Biochemist: A phenylalanine sits among the target's strands, touched by both CDR2 and CDR3 of a nanobody. The target is a DUF4354 family protein from Pseudomonadota.

Target sequence: MNLKLFVAAVSCSVSFSAFADITDSIAVYSTQKNQGSVSLGEKSFFTKDFKISIANISNKPIDLNKICLRAFSKDGKEFKLDTIDEKLAKGLLSPGKSINGFAVFASDDASVSTAAVVKALSVCK

Starting nanobody: QVQLVESGGGLVQPGGSLRLSCAASGFTISLYPMGWFRQDPGKEREFVAALYSRLGITAYADSVKGRFTISRDNAKNTLYLQMNNPKPEDTAVYYCARTDGPRDIYDPAVFQYWGQGTQVTVSS

Here is the predicted structure of the unmutated complex.
């Protein structure tokens, strides 16, 4: 068992740049596709489709469950994912491999039509 | 292989209740918009209800609003249609469907994957 006198935290002064985001290990390519709207009685919501490619640019497998896709307008407004091709969302992507699929982003107003690029984030885990 | 299997159909009395199930395999239902449609012999499939993926928005045909409820159980990978207070005009074959993106979900042509259907008969 560890003694209470042991100092365990000294090496924590090493650069936190070593905690690179998992998204530094991938490249995401996105192509704008169709846009649309759905009206449901008094409610409407709007959609924009993208063709997505995810490439593993590292030498280790990437767990796709630990990334999420977010769409952005040129002005930096972000839009939440609604629908995604399952092969983009689950499983391991081997080093040097890429995978293609669709993703659909949505908003309560028409602003999602301005979405121009899709990025990967690790905030969803 | 994407598969959708409806169950829970049968004979129900007006004013009763029935719950339809749609067991999905080969994909995760929470990632895709899902819908229920129904069809009388010799007619086009008619929209009943839809459940959008991450936004959680539900939509209903006017004829079933307030009586039917669409829901899902992600742990069981199953979509449901709770049919309360059914009427004779609700008699039809009910189909579960998946589309790859939320477009005109009232149009069966935008759905790529369909179950085999389950018969619901509302007696008088």
């Amino acid at each position: 068992m560890n003694l209470k006198l042991f100092v365990a935290a000294v090496s924590c002064s090493v650069s936190f740049s070593a905690f690179a985001d998992i998204t530094d290990s991938i490249a995401v390519y996105s192509t704008q596709k169709n846009q649309g709207s759905v009206s449901l009685g008094e409610k409407s919501f709007f959609t924009k489709d993208f063709k997505i490619s995810i490439a593993n640019i590292s030498n280790k497998p990437i767990d796709l469950n630990k990334i999420c896709l977010r769409a952005f307008s040129k002005d930096g407004k972000e839009f939440k994912l609604d629908t995604i091709d399952e092969k983009l969302a689950k499983g391991l992507l081997s080093p040097g491999k890429s995978i293609n699929g669709f993703a659909v982003f949505a908003s309560d107003d028409a602003s999602v039509s301005t979405a121009a690029v899709v990025k990967a984030l690790s905030v969803c885990k | 292989q994407v598969q959708l299997v409806e169950s829970g159909g049968g004979l129900v009395q007006p004013g009763g209740s029935l719950r339809l199930s749609c067991a999905a395999s080969g994909f995760t239902i929470s990632l895709y918009p899902m819908g229920w449609f129904r069809q009388d012999p010799g007619k086009e499939r008619e929209f009943v209800a839809a459940l959008y993926s991450r936004l959680g928005i539900t939509a209903y045909a006017d004829s079933v609003k307030g009586r039917f409820t669409i829901s899902r159980d992600n742990a069981k990978n199953t979509l449901y249609l709770q049919m309360n207070n059914p009427k004779p005009e609700d008699t039809a074959v009910y189909y579960c469907a998946r589309t790859d993106g939320p477009r005109d979900i009232y149009d069966p042509a935008v759905f790529q994957y369909w179950g085999q259907g389950t018969q619901v008969t509302v007696s008088s």

Structural biologist: Every structure and binding outcome here is predicted rather than measured. Numbering runs sequentially along each chain, without an antibody scheme.

Biochemist: Binder Ser53, in CDR2, hydrogen-bonds to the backbone of target Asp82. Does Ser53Gly at least match the start?

Structural biologist: It is predicted to surpass it by far, and becomes the template, our best design so far. Gly53 bonds to Asp82 through its own backbone, and binder Leu55 gains packing against target Lys80 and Asp82. Losing the side chain probably lets the loop settle closer.

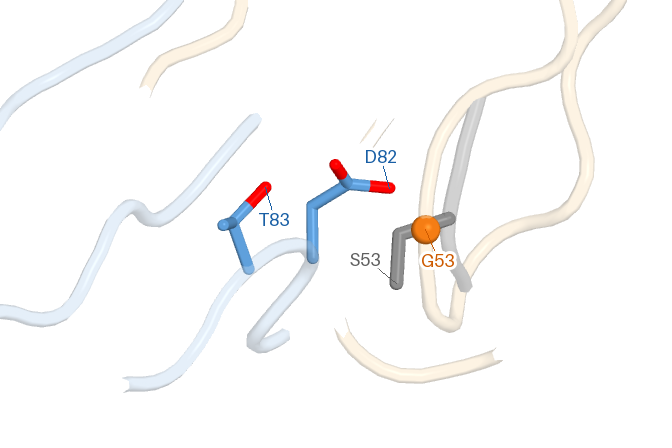
Ser53Gly by target Asp82 and Thr83, with the old side chain gray, the new residue orange and the target blue. Each close-up shows one of several predicted models, with close polar atoms joined by dashes; the description keeps to bonds found in a majority of the models.

Biochemist: CDR3's Pro102 rests on target Val104. Does Pro102Ser raise, lower or preserve binding?

Structural biologist: It roughly preserves predicted binding, so the template stays. Serine keeps that contact and hydrogen-bonds to target Thr47 and Asp49, perhaps offsetting the loss of proline's rigidity.

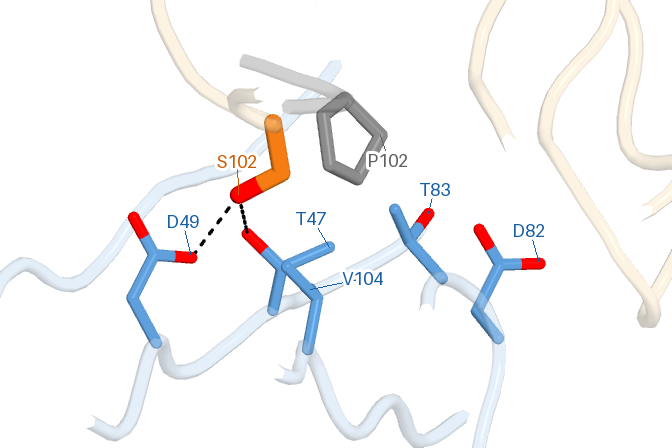
Pro102Ser by target Thr47, Asp49 and Val104.

Biochemist: CDR1's Tyr32 contacts target Glu86 and Phe102, Gly53 bonds to target Asp82, and CDR3's Ile105 meets target Val38. Is binding less tight after Tyr32Lys, Gly53Glu and Ile105Phe?

Structural biologist: Yes, far less in the prediction, with no reliable pose. Glutamate may crowd and repel Asp82, but the edits cannot be separated.

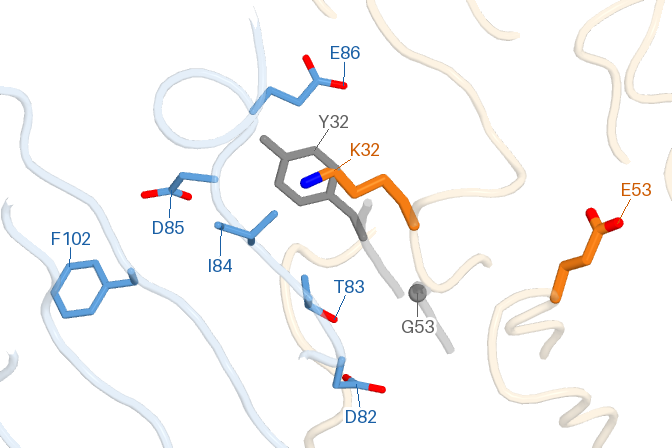
Tyr32Lys and Gly53Glu by target Asp82, Glu86 and Phe102.

Biochemist: Gain, loss or no change from Gly53Ile alone, at that backbone contact with target Asp82?

Structural biologist: A large predicted loss. No convincing complex emerges. Since glycine also beats serine, there is probably little room for a side chain.

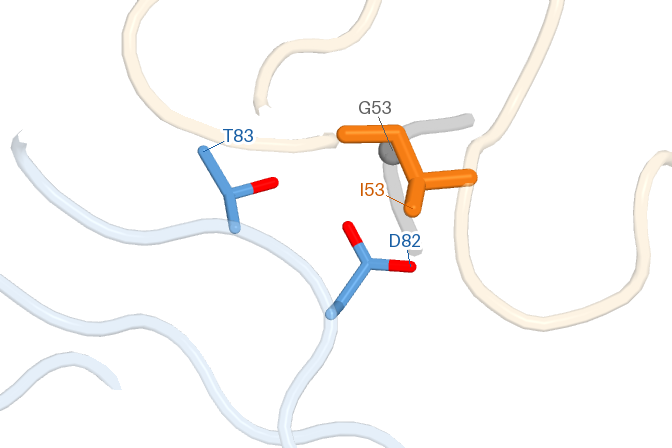
Gly53Ile by target Asp82 and Thr83.

Biochemist: CDR2's Gly56 only grazes target Asp82. Your verdict on Gly56Asp: tighter, looser or the same?

Structural biologist: Much looser, as modelled. Aspartate finds no lasting partner, binder Leu55 loses its backbone bond to Asp82, and binder Tyr32 leaves target Phe102. The loop may need glycine's flexibility, or the acids may repel.

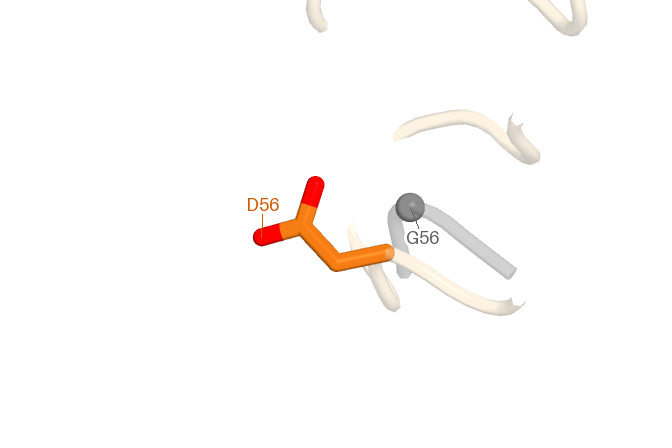
Gly56Asp, with no target residue near enough to draw.

Biochemist: Binder Tyr32 and Asp100 share target Phe102, while Arg54 lies against target Leu81 and Asp82. Does binding go down with Tyr32Trp, Arg54Glu and Asp100Ser?

Structural biologist: Yes, predicted binding drops steeply. The pose is too uncertain to read contacts from, though another acid near Asp82 is a plausible contributor.

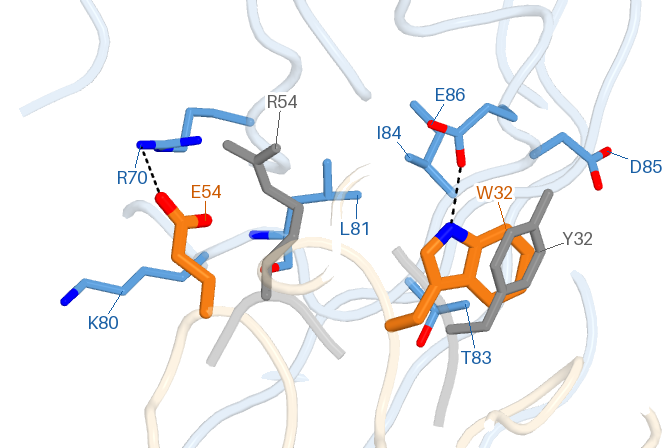
Tyr32Trp and Arg54Glu by target Leu81, Ile84 and Glu86.

Biochemist: Binder Leu31 pairs backbones with target Ile84, Tyr32 bonds to target Glu86, and CDR2's Thr58 brushes target Leu40. Does a variant with Leu31Tyr, Tyr32Arg and Thr58Met match the template?

Structural biologist: No, it is predicted to fall short. Tyr31 keeps the pairing and reaches target Ala89 and Lys90, while Met58 hardly engages. Arg32 trades target Glu86 and Phe102 for a salt bridge to Asp85. The additions may not repay the lost aromatic packing.

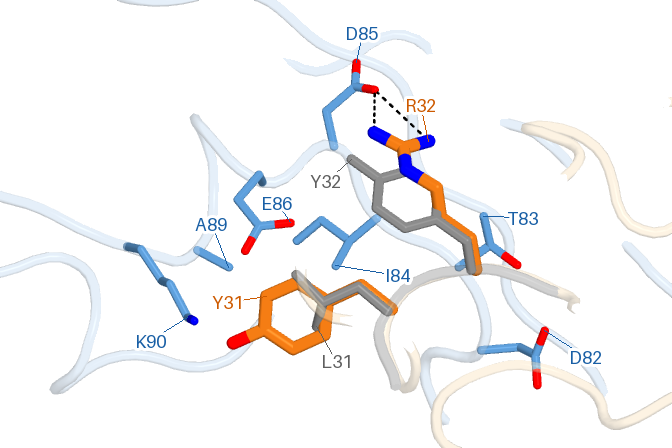
Leu31Tyr and Tyr32Arg by target Ile84, Asp85, Glu86 and Lys90.

Biochemist: CDR1's Pro33 sits on target Thr83. Does Pro33Glu raise, lower or preserve binding?

Structural biologist: It lowers computed binding greatly, leaving no trustworthy pose. Proline probably offers a compact fit and a loop shape that glutamate cannot.

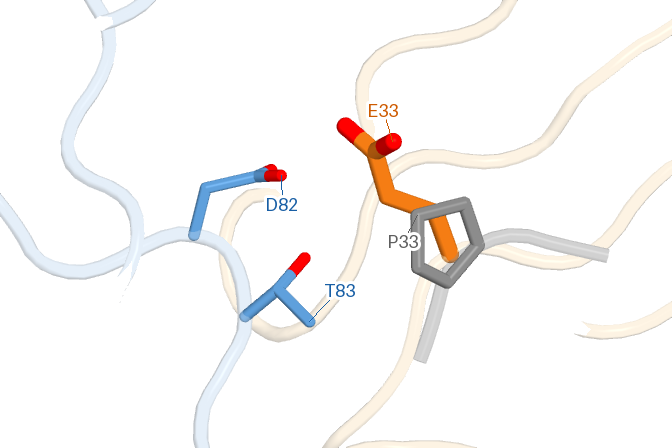
Pro33Glu by target Asp82 and Thr83.

Biochemist: CDR2's Tyr52 touches target Val38, Phe45 and Asp82. Is the target held less tightly after Tyr52Phe?

Structural biologist: No, far more tightly by prediction, making this the template. The ring meets target Leu40, Phe45 and Asp82, and binder Pro102 gains target Thr47. Removing the hydroxyl plausibly avoids burying a polar group in a greasy patch.

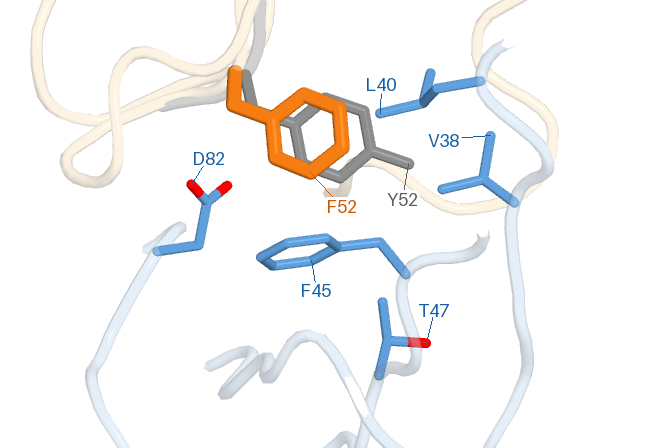
Tyr52Phe by target Val38, Leu40, Phe45 and Asp82.

Biochemist: Binder Leu55 leans on target Lys80 and Asp82, bonding to the latter through its backbone. Gain, loss or no change from Leu55Val?

Structural biologist: A large computed loss. Valine keeps only the packing against Asp82. Being shorter and branched near the backbone, it may both lack reach and distort the loop.

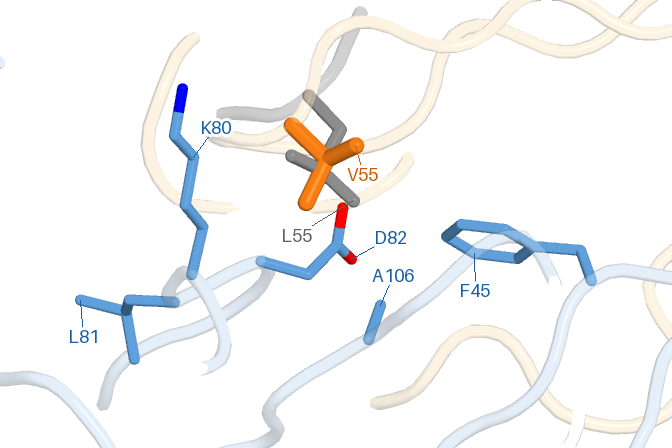
Leu55Val by target Phe45, Lys80 and Asp82.

Biochemist: Binder Arg54 contacts target Leu81 and Asp82, Ile57 meets target Phe45, and Asp104 skims target Ser37 and Val38. Tighter, looser or the same with Arg54Leu, Ile57Val and Asp104Gly?

Structural biologist: Tighter, as predicted, and all three enter the template. Leu54 keeps arginine's contacts, Val57 adds target Leu40, and Gly104 has no stable partner. Binder Pro102 also gains target Phe45. Better hydrophobic matching is plausible, but no single edit can take the credit.

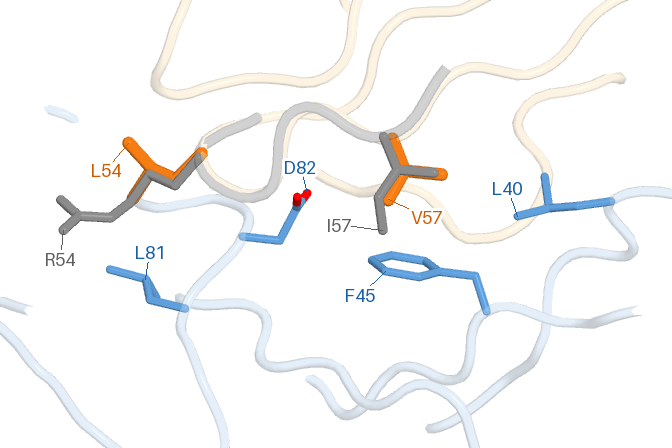
Arg54Leu and Ile57Val by target Leu40, Phe45, Leu81 and Asp82.

Biochemist: Binder Leu54 covers target Leu81, Arg103 touches target Asn34 and salt-bridges Asp49, and Ile105 grazes target Val38. Does binding go down with Leu54Asn, Arg103Pro and Ile105Val?

Structural biologist: Yes, sharply in the model. Asn54 swaps packing against Leu81 for a bond to its backbone, Pro103 meets target Thr47, and Val105 holds nothing steadily. Losing the salt bridge and hydrophobic cover could explain it.

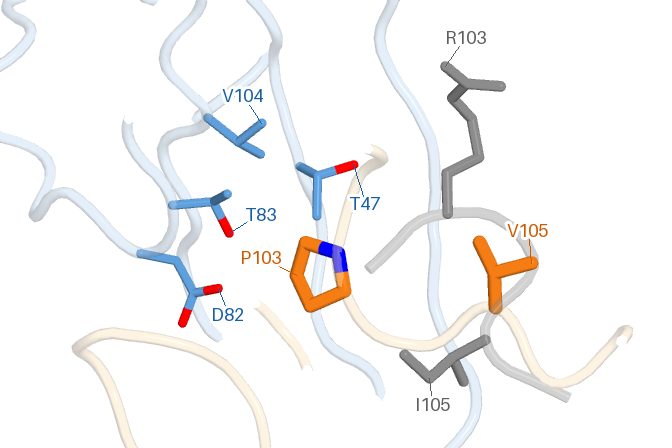
Arg103Pro and Ile105Val by target Thr47 and Val104, with the old binder overlaid on the new pose.

Biochemist: Binder Ile29 has no steady partner, Pro33 meets target Thr83, and Pro102 spans target Phe45, Thr47 and Val104. Do Ile29Leu, Pro33His and Pro102Ser together clear the template's bar?

Structural biologist: No, predicted binding falls far short. His33 still meets Thr83. Ser102 bonds to target Thr47 and Asp49 but leaves Phe45, and binder Arg103 loses its salt bridge. Serine alone is tolerated on an earlier template, so histidine or the combination may be responsible.

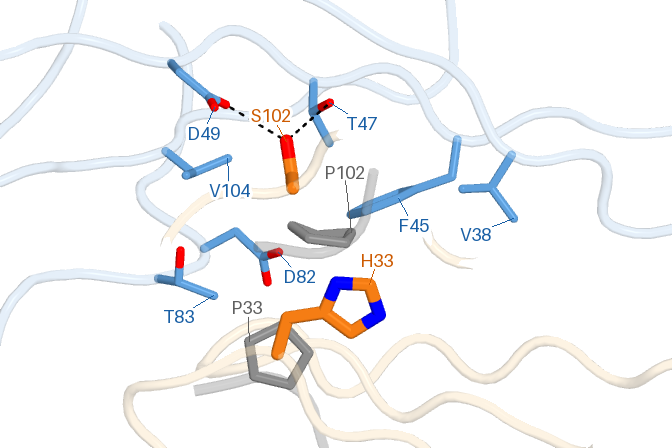
Pro102Ser and Pro33His by target Phe45, Thr47, Asp49 and Thr83.

Biochemist: Binder Thr28 and Tyr32 hydrogen-bond to target Glu86, and Pro102 lies on the target's Phe45 patch. Do Thr28Ala, Tyr32Asp and Pro102Thr raise, lower or preserve binding?

Structural biologist: They lower expected binding greatly, with no dependable pose. Alanine lacks threonine's hydroxyl, and aspartate would face target Asp85 and Glu86, though either explanation is conjecture.

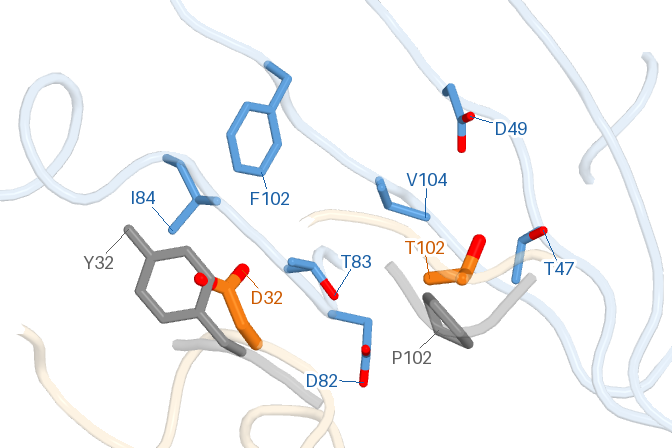
Pro102Thr and Tyr32Asp by target Thr47, Phe102 and Val104, with the variant overlaid on the earlier pose.

Biochemist: Binder Leu54 covers target Leu81, Arg103 pairs with target Asp49, and CDR3's Val110 makes no lasting contact. Is binding less tight after Leu54Gln, Arg103Pro and Val110Gly?

Structural biologist: Yes, it is predicted to weaken. Gln54 keeps target Asp82 but loses Leu81, Pro103 merely brushes target Thr47, and Gly110 stays unengaged. Lost packing and charge pairing are again the suspects.

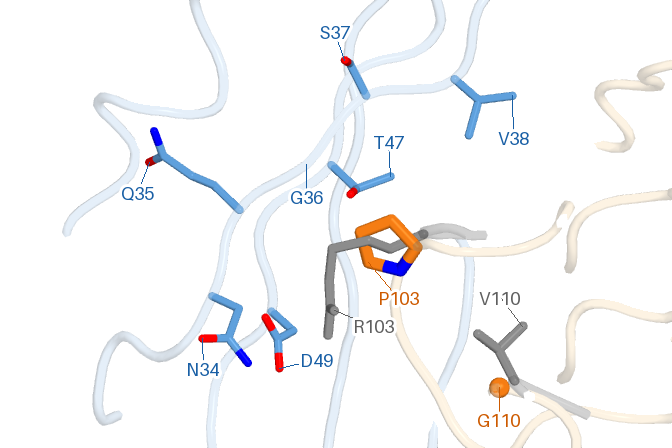
Arg103Pro and Val110Gly, with target Asn34, Thr47 and Asp49.

Biochemist: Binder Ile105 scarcely reaches target Val38. Gain, loss or no change from Ile105Val alone?

Structural biologist: Essentially no predicted change, and the template stays. Valine makes the same glancing contact, suggesting that the earlier loss comes mainly from Leu54Asn, Arg103Pro or both.

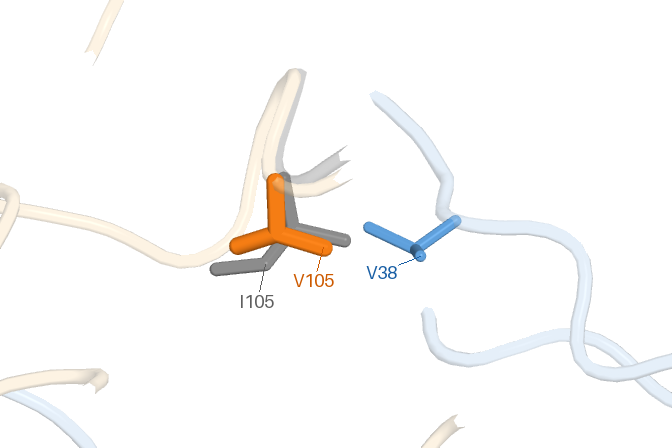
Ile105Val by target Val38.

Biochemist: Binder Pro33 meets target Thr83, Arg103 pairs with target Asp49, and Tyr106 touches target Val38 and bonds to the Ser39 backbone. Your verdict on Pro33Leu, Arg103Pro and Tyr106Arg?

Structural biologist: Looser, as computed. Leu33 and Arg106 only skim those partners, while Pro103 lies along target Asn34, Gln35 and Gly36 without the salt bridge. Any of these changes could contribute.

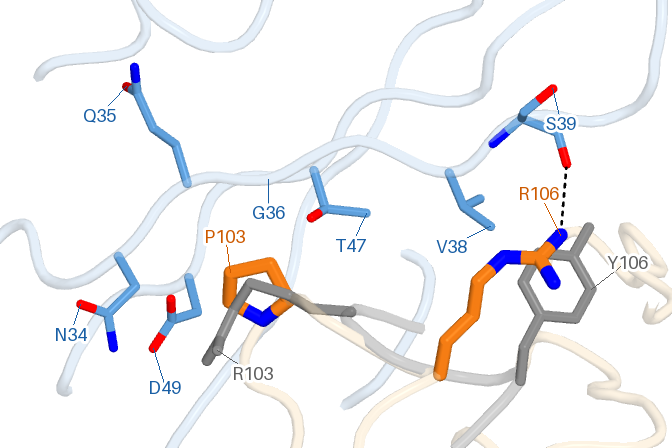
Arg103Pro and Tyr106Arg by target Asn34, Val38, Ser39 and Asp49.

Biochemist: Which design is best overall?

Structural biologist: The one carrying Tyr52Phe, Ser53Gly, Arg54Leu, Ile57Val and Asp104Gly. It is predicted to bind far better than the start, with a confidently modelled interface.

Final sequence: QVQLVESGGGLVQPGGSLRLSCAASGFTISLYPMGWFRQDPGKEREFVAALFGLLGVTAYADSVKGRFTISRDNAKNTLYLQMNNPKPEDTAVYYCARTDGPRGIYDPAVFQYWGQGTQVTVSS

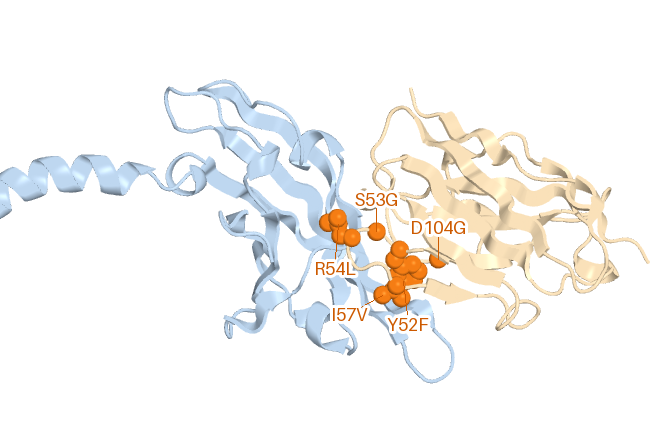
The final complex, with the target pale blue, the binder pale orange and side chains that differ from the start as orange spheres.

Biochemist: What does this target want from a binder?

Structural biologist: The predictions favor a CDR2 whose backbone hugs target Asp82 while hydrophobic side chains cover target Leu40, Phe45 and Leu81. Single edits support the binder's hydroxyl-free Phe52, tiny Gly53 and Gly56, leucine over valine at 55, and Pro33 in CDR1.

Combined edits suggest, less firmly, keeping nonpolar Leu54 and Val57, Thr28 and Tyr32 bonded to target Glu86, Arg103 paired with target Asp49, and Tyr106 on target Val38. Binder Leu31 supplies backbone pairing with target Ile84, while positions 102 and 105 tolerate serine and valine, respectively, as lone edits. The predictions disfavor bulk at binder position 53 and new acidic side chains facing the target's Asp82 to Glu86 stretch.